Designing a minibinder against a YCII-related protein

A surface that mixes greasy side chains with charges and hydroxyls poses an awkward problem: a binder must cover the nonpolar parts without stripping polar groups of water and leaving them unpaired. Here that surface belongs to a YCII-related domain-containing protein from Candidatus Glassbacteria. All structures and binding effects described come from a prediction model, not from the bench.

The target sequence is MEKIEYAVILKPARENFIRTITTEESRAVEGHFEYFKMLFEKGALKYAGRCEDGYLGLAILECENEPEARALMAEDPAIASGVFEHTIKAWRTALVVERWS

The starting binder is GRIRFLSERAREEFLEFMREIREERRELLEQLPRADGAGRAEVLKALENLPVRAKVALMVATGADPYFFV

Predicted structure:
């Protein structure tokens, strides 16, 4: 069974997020990163990063289909709580270095 | 020290933000004796959030915390 890549674009659901973050939101973001680390260790998450200014985060998932990609993201505490909005699109990698150092 | 800011601009923005936080704290503490019911709960919640905002702002200004933006 061949796996498909999905781009996940993550954004805070509201403006000025960092400067106005609440305790509840901070906990959701902490859980989000722990969840991403778990996905990375299991091989489902191939890349995760963000713009330096926090404009957006980008993750590349590898899974069997779009419903699976959506199910994986629905379990993210920041997405489930509405702290992050997300968009999922099928992704085609055109260029990647053999080793990212 | 052990704290290194990403740039002088980042340091200046952080210090200005900390002045804003201290002013907000003072205003909230002034409100607290007069607050009742739901208003008191809102003031207490706002006071609780200030240290979190300061901590996150410092992490951003120093690049020290990857779990928000890495």
């Amino acid at each position: 069974m061949e796996k498909i890549e999905y781009a996940v674009i993550l954004k805070p659901a509201r403006e000025n997020f960092i400067r106005t973050i609440t305790t509840e939101e901070s906990r959701a973001v902490e859980g989000h990163f722990e969840y991403f680390k778990m996905l990375f260790e299991k091989g489902a998450l191939k890349y995760a990063g963000r713009c330096e200014d926090g404009y957006l985060g980008l993750a590349i998932l590898e899974c069997e289909n779009e419903p699976e990609a959506r199910a994986l993201m629905a379990e993210d505490p920041a997405i489930a709580s509405g702290v992050f909005e997300h968009t999922i699109k099928a992704w085609r990698t055109a260029l990647v270095v053999e080793r990212w150092s | 020290g052990r704290i290194r800011f990403l740039s002088e601009r980042a340091r200046e923005e952080f210090l200005e933000f900390m002045r804003e936080i201290r002013e907000e704290r003072r205003e909230l503490l002034e409100q607290l004796p007069r607050a009742d019911g739901a208003g008191r709960a809102e003031v207490l919640k706002a006071l609780e959030n200030l240290p979190v905002r300061a901590k996150v702002a410092l992490m951003v200004a120093t690049g020290a915390d990857p779990y928000f933006f890495v």

This 70-residue design, the current lead to begin with, uses two helices and a C-terminal tail. Its first helix meets target Arg19, its second lies along target residues 18 to 23, and its tail reaches target Phe33 and Arg50. Every swap is made in the binder.

Pro66Phe with Val70Tyr leaves predicted binding about the same. In the tail, Phe66 only grazes target Phe33, as proline did. Tyr70 goes beyond valine's glancing contacts to settle against target Pro12, Ile18, Arg50 and Phe84, yet the extra packing brings no net benefit. Neither swap is kept.

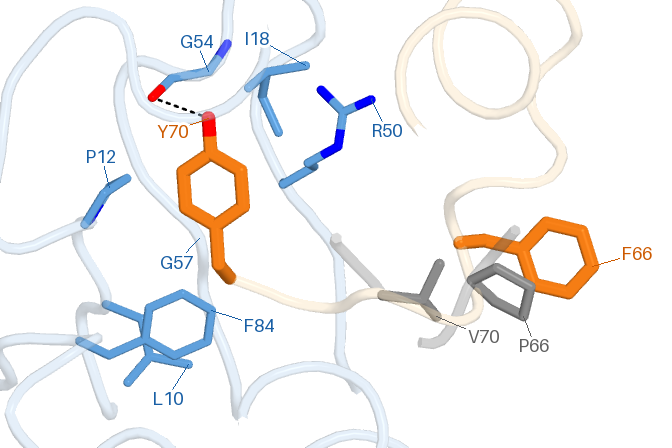
Val70Tyr and Pro66Phe near target Pro12, Ile18, Arg50 and Phe84, with old side chains gray, new ones orange and target residues blue. Dashes in these pictures mark polar contacts in a single prediction; some don't hold up in repeat predictions, and the text doesn't count them.

Val52Thr with Phe68Leu gives a large predicted gain and becomes the current lead. On the second helix, threonine keeps valine's packing against target Thr23 and adds a hydrogen bond to it, while tail position 68 stays peripheral. Matching a hydroxyl to a polar neighbor plausibly helps, though neither swap is tested alone.

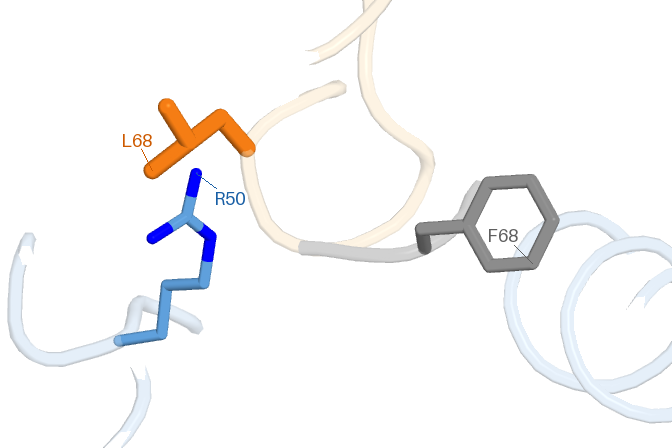
Phe68Leu beside target Arg50.

The mutant carrying Phe17Asp, Asp65Val and Tyr67Phe is far less likely to bind, by the model. It gives up binder Phe17's packing on target Arg19 and binder Asp65's salt bridge to target Arg50. No reliable pose emerges, so the new contacts are unknown.

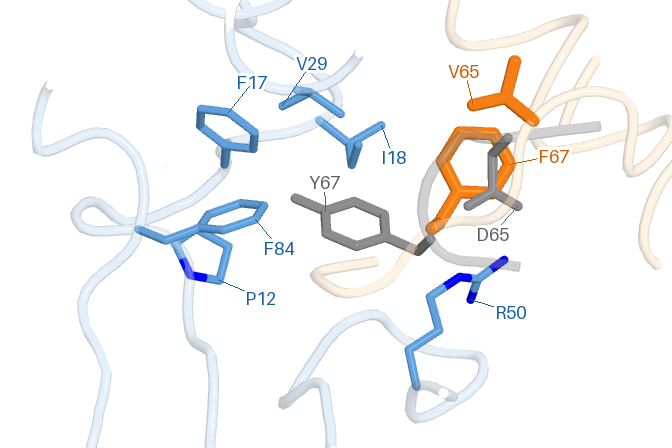
Tyr67Phe and Asp65Val with target Ile18, Val29 and Arg50.

Glu20Arg, Asn49Gln and Tyr67Glu together make the modelled interaction much weaker, again without a trustworthy pose. Binder Glu20 paired with target Arg19, so arginine there could turn attraction into repulsion. Glutamine may also overshoot the target Thr23 backbone, to which Asn49 hydrogen-bonded.

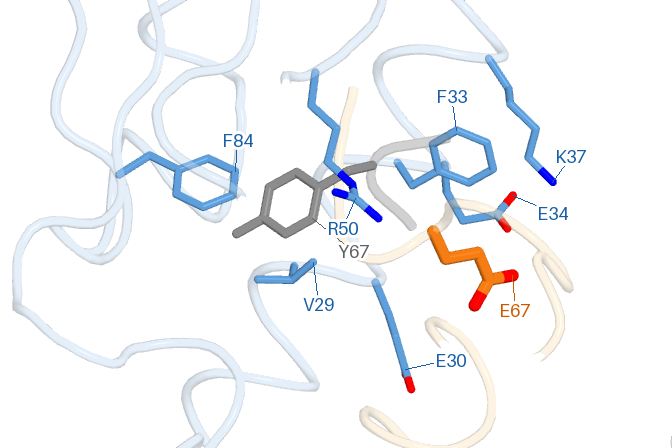
Tyr67Glu, laid onto the earlier pose, near target Val29, Glu30 and Phe33.

With Asn49Asp and Arg53Gln, both on the second helix, the design is expected to be a stronger binder and becomes the current lead. Asp49 hydrogen-bonds to both the backbone and side chain of target Thr23, despite the like charge of target Glu24 nearby. Gln53 trades arginine's hydrogen bond to the target Arg19 backbone for one to the Ile21 backbone. Either swap could be responsible.

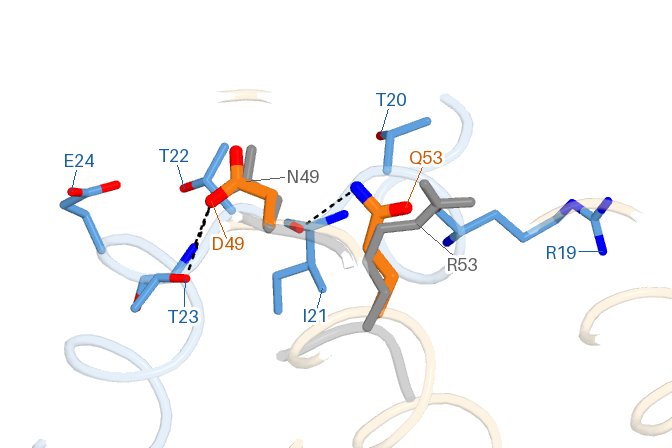
Asn49Asp and Arg53Gln along target residues Arg19 to Glu24.

Val60Ile with Val70Trp produces no appreciable predicted change and is not kept. Both larger side chains pack against target Ile18, and Trp70 also meets target Arg50. Binder Phe69 loses its own hold on that isoleucine, so the swaps may merely exchange one contact for another.

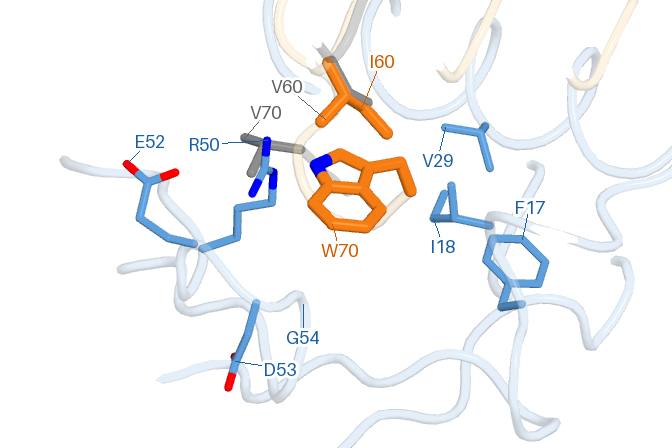
Val70Trp and Val60Ile around target Ile18 and Arg50.

Phe17His, Glu20Tyr and Gln53Lys bring a predicted loss. Binder His17 and Tyr20 still touch target Arg19, but the salt bridge is gone. Lys53 retains only packing on target Thr20, without glutamine's hydrogen bond. Packing seems a poor replacement for these polar pairings.

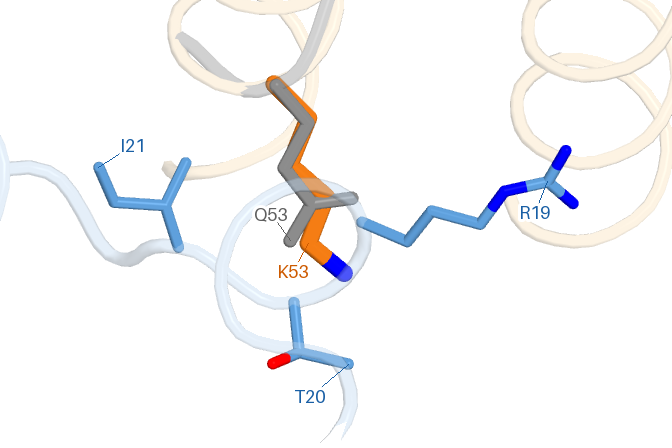
Gln53Lys beside target Arg19, Thr20 and Ile21.

Leu15Glu with Val70Trp is less likely to bind, by the model. Trp70 again meets target Ile18 and Arg50, while binder Tyr67 leaves target Val29. Position 15 has no consistent target contact before or after, so glutamate might act by unsettling the first helix.

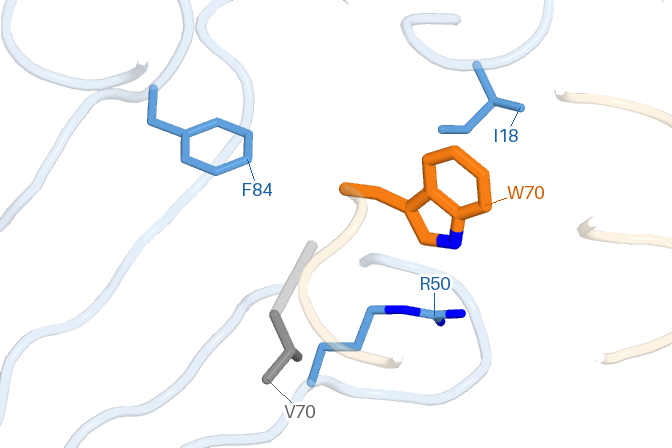
Val70Trp near target Ile18, Arg50 and Phe84.

Asp49Glu alone causes a large predicted loss. Glutamate still hydrogen-bonds to target Thr23, but binder Lys45 loses its salt bridge to target Glu24, and binder Gln53 slips off target Arg19. The charge is unchanged, which suggests that one extra methylene disturbs how the helix sits.

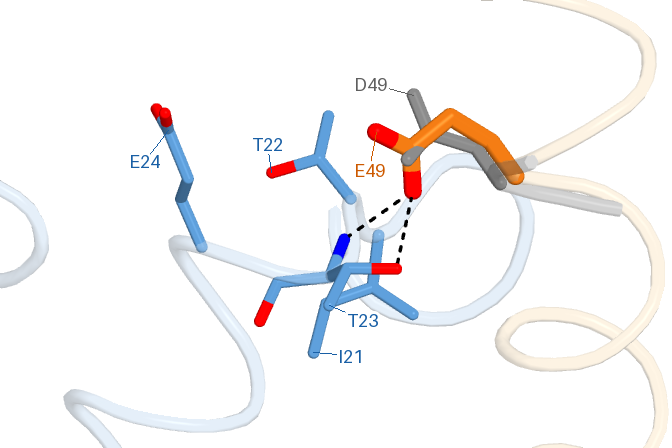
Asp49Glu beside target Thr22, Thr23 and Glu24.

Combining Phe17Asp, Asp49His and Phe69Ile is expected to give a much weaker binder, and the model cannot place it with confidence. The swaps remove the rings resting on target Arg19 and on target Ile18 and Arg50, and put a bulkier group at target Thr23. Their individual costs cannot be separated.

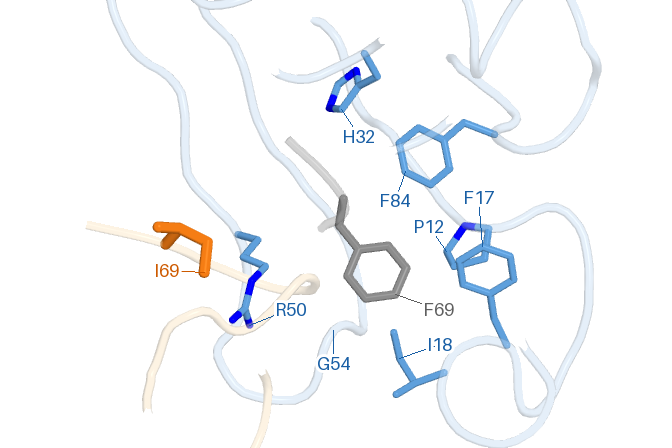
Phe69Ile, laid onto the earlier pose, near target Ile18, Arg50 and Phe84.

For Asp49Leu with Lys55Tyr, the modelled interaction gets far weaker and the pose is uncertain. Leucine's side chain cannot make aspartate's hydrogen bonds to target Thr23, and tyrosine cannot replace the second helix's salt bridge from Lys55 to target Glu30. Both losses probably matter.

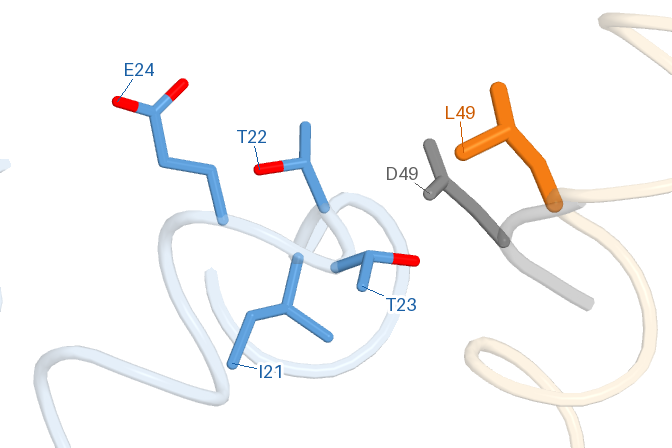
Asp49Leu near target Thr22, Thr23 and Glu24.

Glu20Tyr, Gln53Ile and Tyr67Lys yield a large predicted loss, with no dependable pose. Gone are the acid facing target Arg19, the amide bonded to the target Ile21 backbone, and the ring lying on target Val29, Glu30 and Phe33. Any of these could contribute.

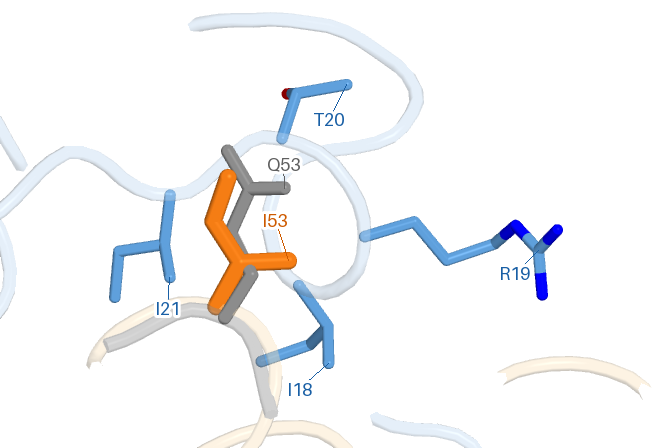
Gln53Ile, laid onto the earlier pose, beside target Ile18 to Ile21.

Pro51Glu makes binding more likely, by the model, and this mutant becomes the current lead. Neither residue has a lasting target contact, but binder Glu48 now packs on target Thr23 and no longer crowds the like-charged target Glu24. Proline lacks the backbone NH used in helical hydrogen bonding, so replacing it may let the second helix sit better.

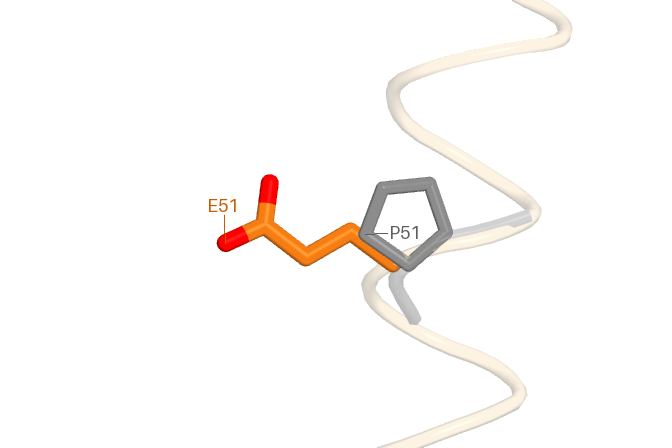
Pro51Glu, with no target residue close enough to be drawn.

With Val60Ile, Asp65Ala and Val70Trp, the modelled interaction gets stronger, and all are carried into the current lead. Ile60 packs on target Ile18, and Ala65 exchanges a salt bridge to target Arg50 for packing on target Phe33. Trp70 spreads across target Pro12, Ile18, Arg50, Gly54, Leu56 and Phe84, while binder Phe69 gains target His32. Ile60 and Trp70 were neutral as a pair earlier, so Ala65, the intervening Glu51 swap, or both may let the tail settle differently.

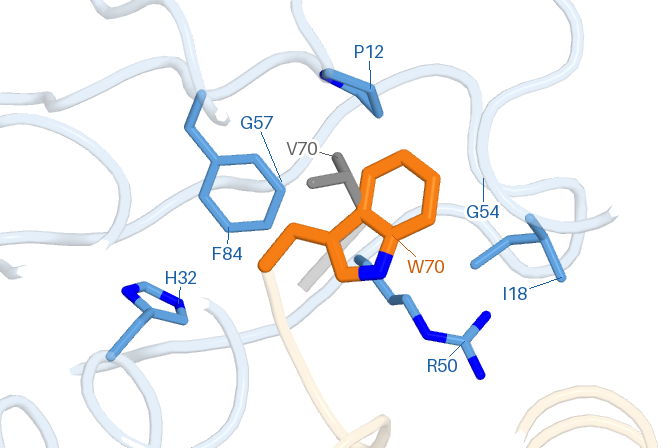
Val70Trp among target Pro12, Ile18, Arg50, Gly54 and Phe84.

Lys45Gln with Phe69Val is a predicted loss. Neutral Gln45 forfeits the salt bridge to target Glu24. Binder Phe69 lay against target His32, Phe33, Phe36, Ala48 and Gly49, whereas valine only brushes target Arg50 and is probably too small to fill that aromatic patch.

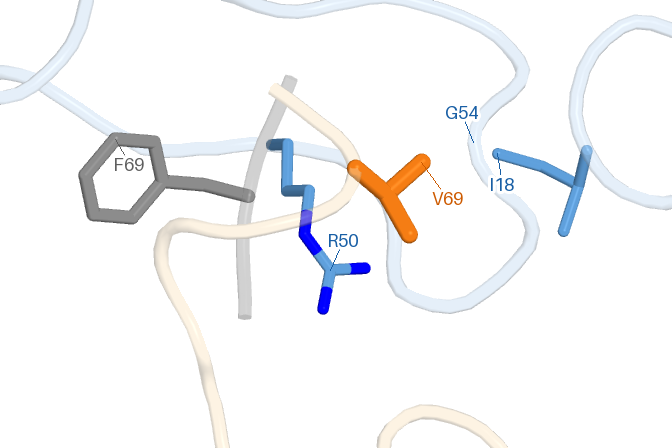
Phe69Val near target Ile18, Arg50 and Gly54.

The Phe17Asp and Glu48His mutant is expected to bind more weakly. His48 packs on target Thr23 as glutamate did, but Asp17 scarcely reaches target Arg19, and several tail contacts are lost. An opposite charge apparently does not guarantee a substitute for a ring packed against arginine.

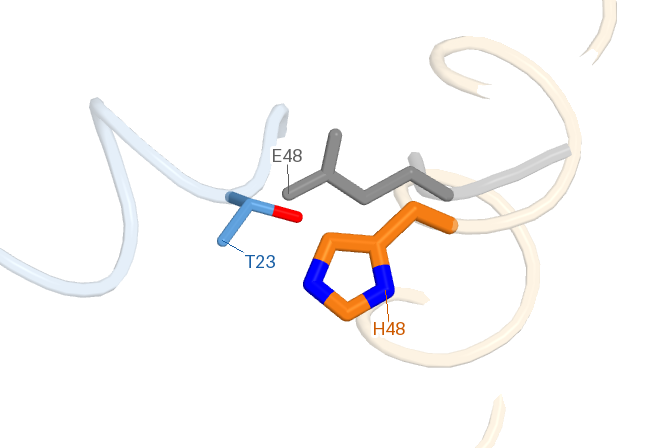
Glu48His beside target Thr23.

Glu48Asn with Phe69Pro weakens the modelled interaction. Asn48 gains a hydrogen bond to target Thr23, but Pro69 leaves the aromatic patch for target Arg50, and binder Ala65 and Tyr67 lose target Phe33 and Ile18, respectively. As with valine, the missing ring is a likely cause.

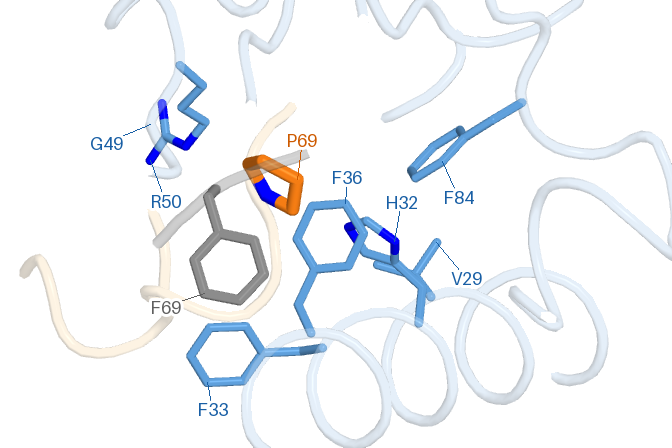
Phe69Pro with target His32, Phe33, Phe36 and Arg50.

Tyr67Phe with Trp70Val lowers the modelled likelihood of binding. Phe67 keeps target Val29 but loses target Ile18, Ile21 and a backbone hydrogen bond with Arg50. Val70 abandons tryptophan's site for target His32 and Phe36, and binder Phe69 shifts toward target Ile18. The tail seems to rearrange as a unit.

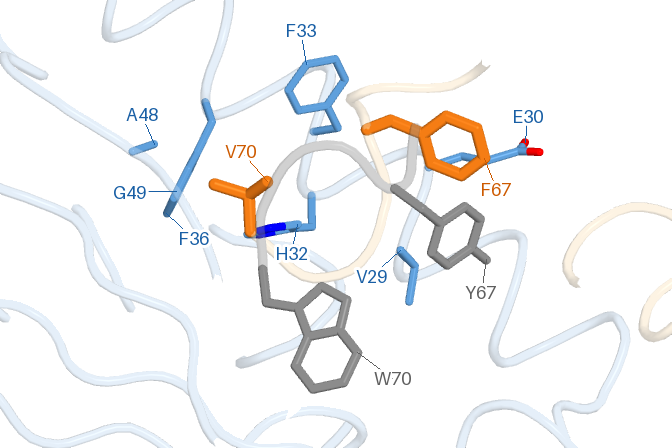
Trp70Val and Tyr67Phe near target Val29, His32, Phe33 and Phe36.

The best design overall carries Asn49Asp, Pro51Glu, Val52Thr, Arg53Gln, Val60Ile, Asp65Ala, Phe68Leu and Trp70 in place of Val70. It has a confidently modelled interface and is expected to be a much stronger binder than the start.

Its sequence is GRIRFLSERAREEFLEFMREIREERRELLEQLPRADGAGRAEVLKALEDLETQAKVALMIATGAAPYLFW

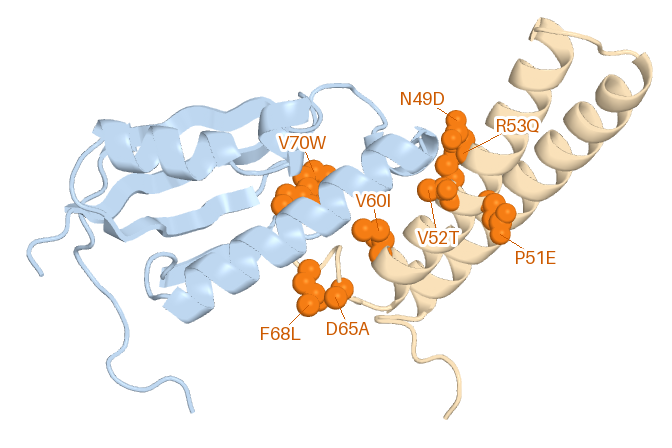
The final complex, with the target pale blue, the binder pale orange and side chains that differ from the start as orange spheres.

Along target residues 19 to 24, the predictions favor polar side chains of the proper reach: binder Asp49 and Thr52 at target Thr23, and binder Gln53 at the target Ile21 backbone. They also favor keeping binder Phe17 and Glu20 against target Arg19, and binder Lys45 opposite target Glu24.

On the more nonpolar surface, they favor binder Val56 and Ile60 on target Ile18, a small Ala65 on target Phe33, and an aromatic tail. That means binder Tyr67 by target Ile21 and Val29, binder Phe69 in the target's His32, Phe33 and Phe36 patch, and binder Trp70 near target Pro12 and Phe84, although tryptophan helps only in some combinations.

The model most clearly disfavors lengthening binder Asp49 to glutamate and retaining proline at 51. With less certainty, since the swaps came in groups, it argues against shrinking the tail's rings, putting a charge at 67, or losing the salt bridges to target Arg19 and Glu24.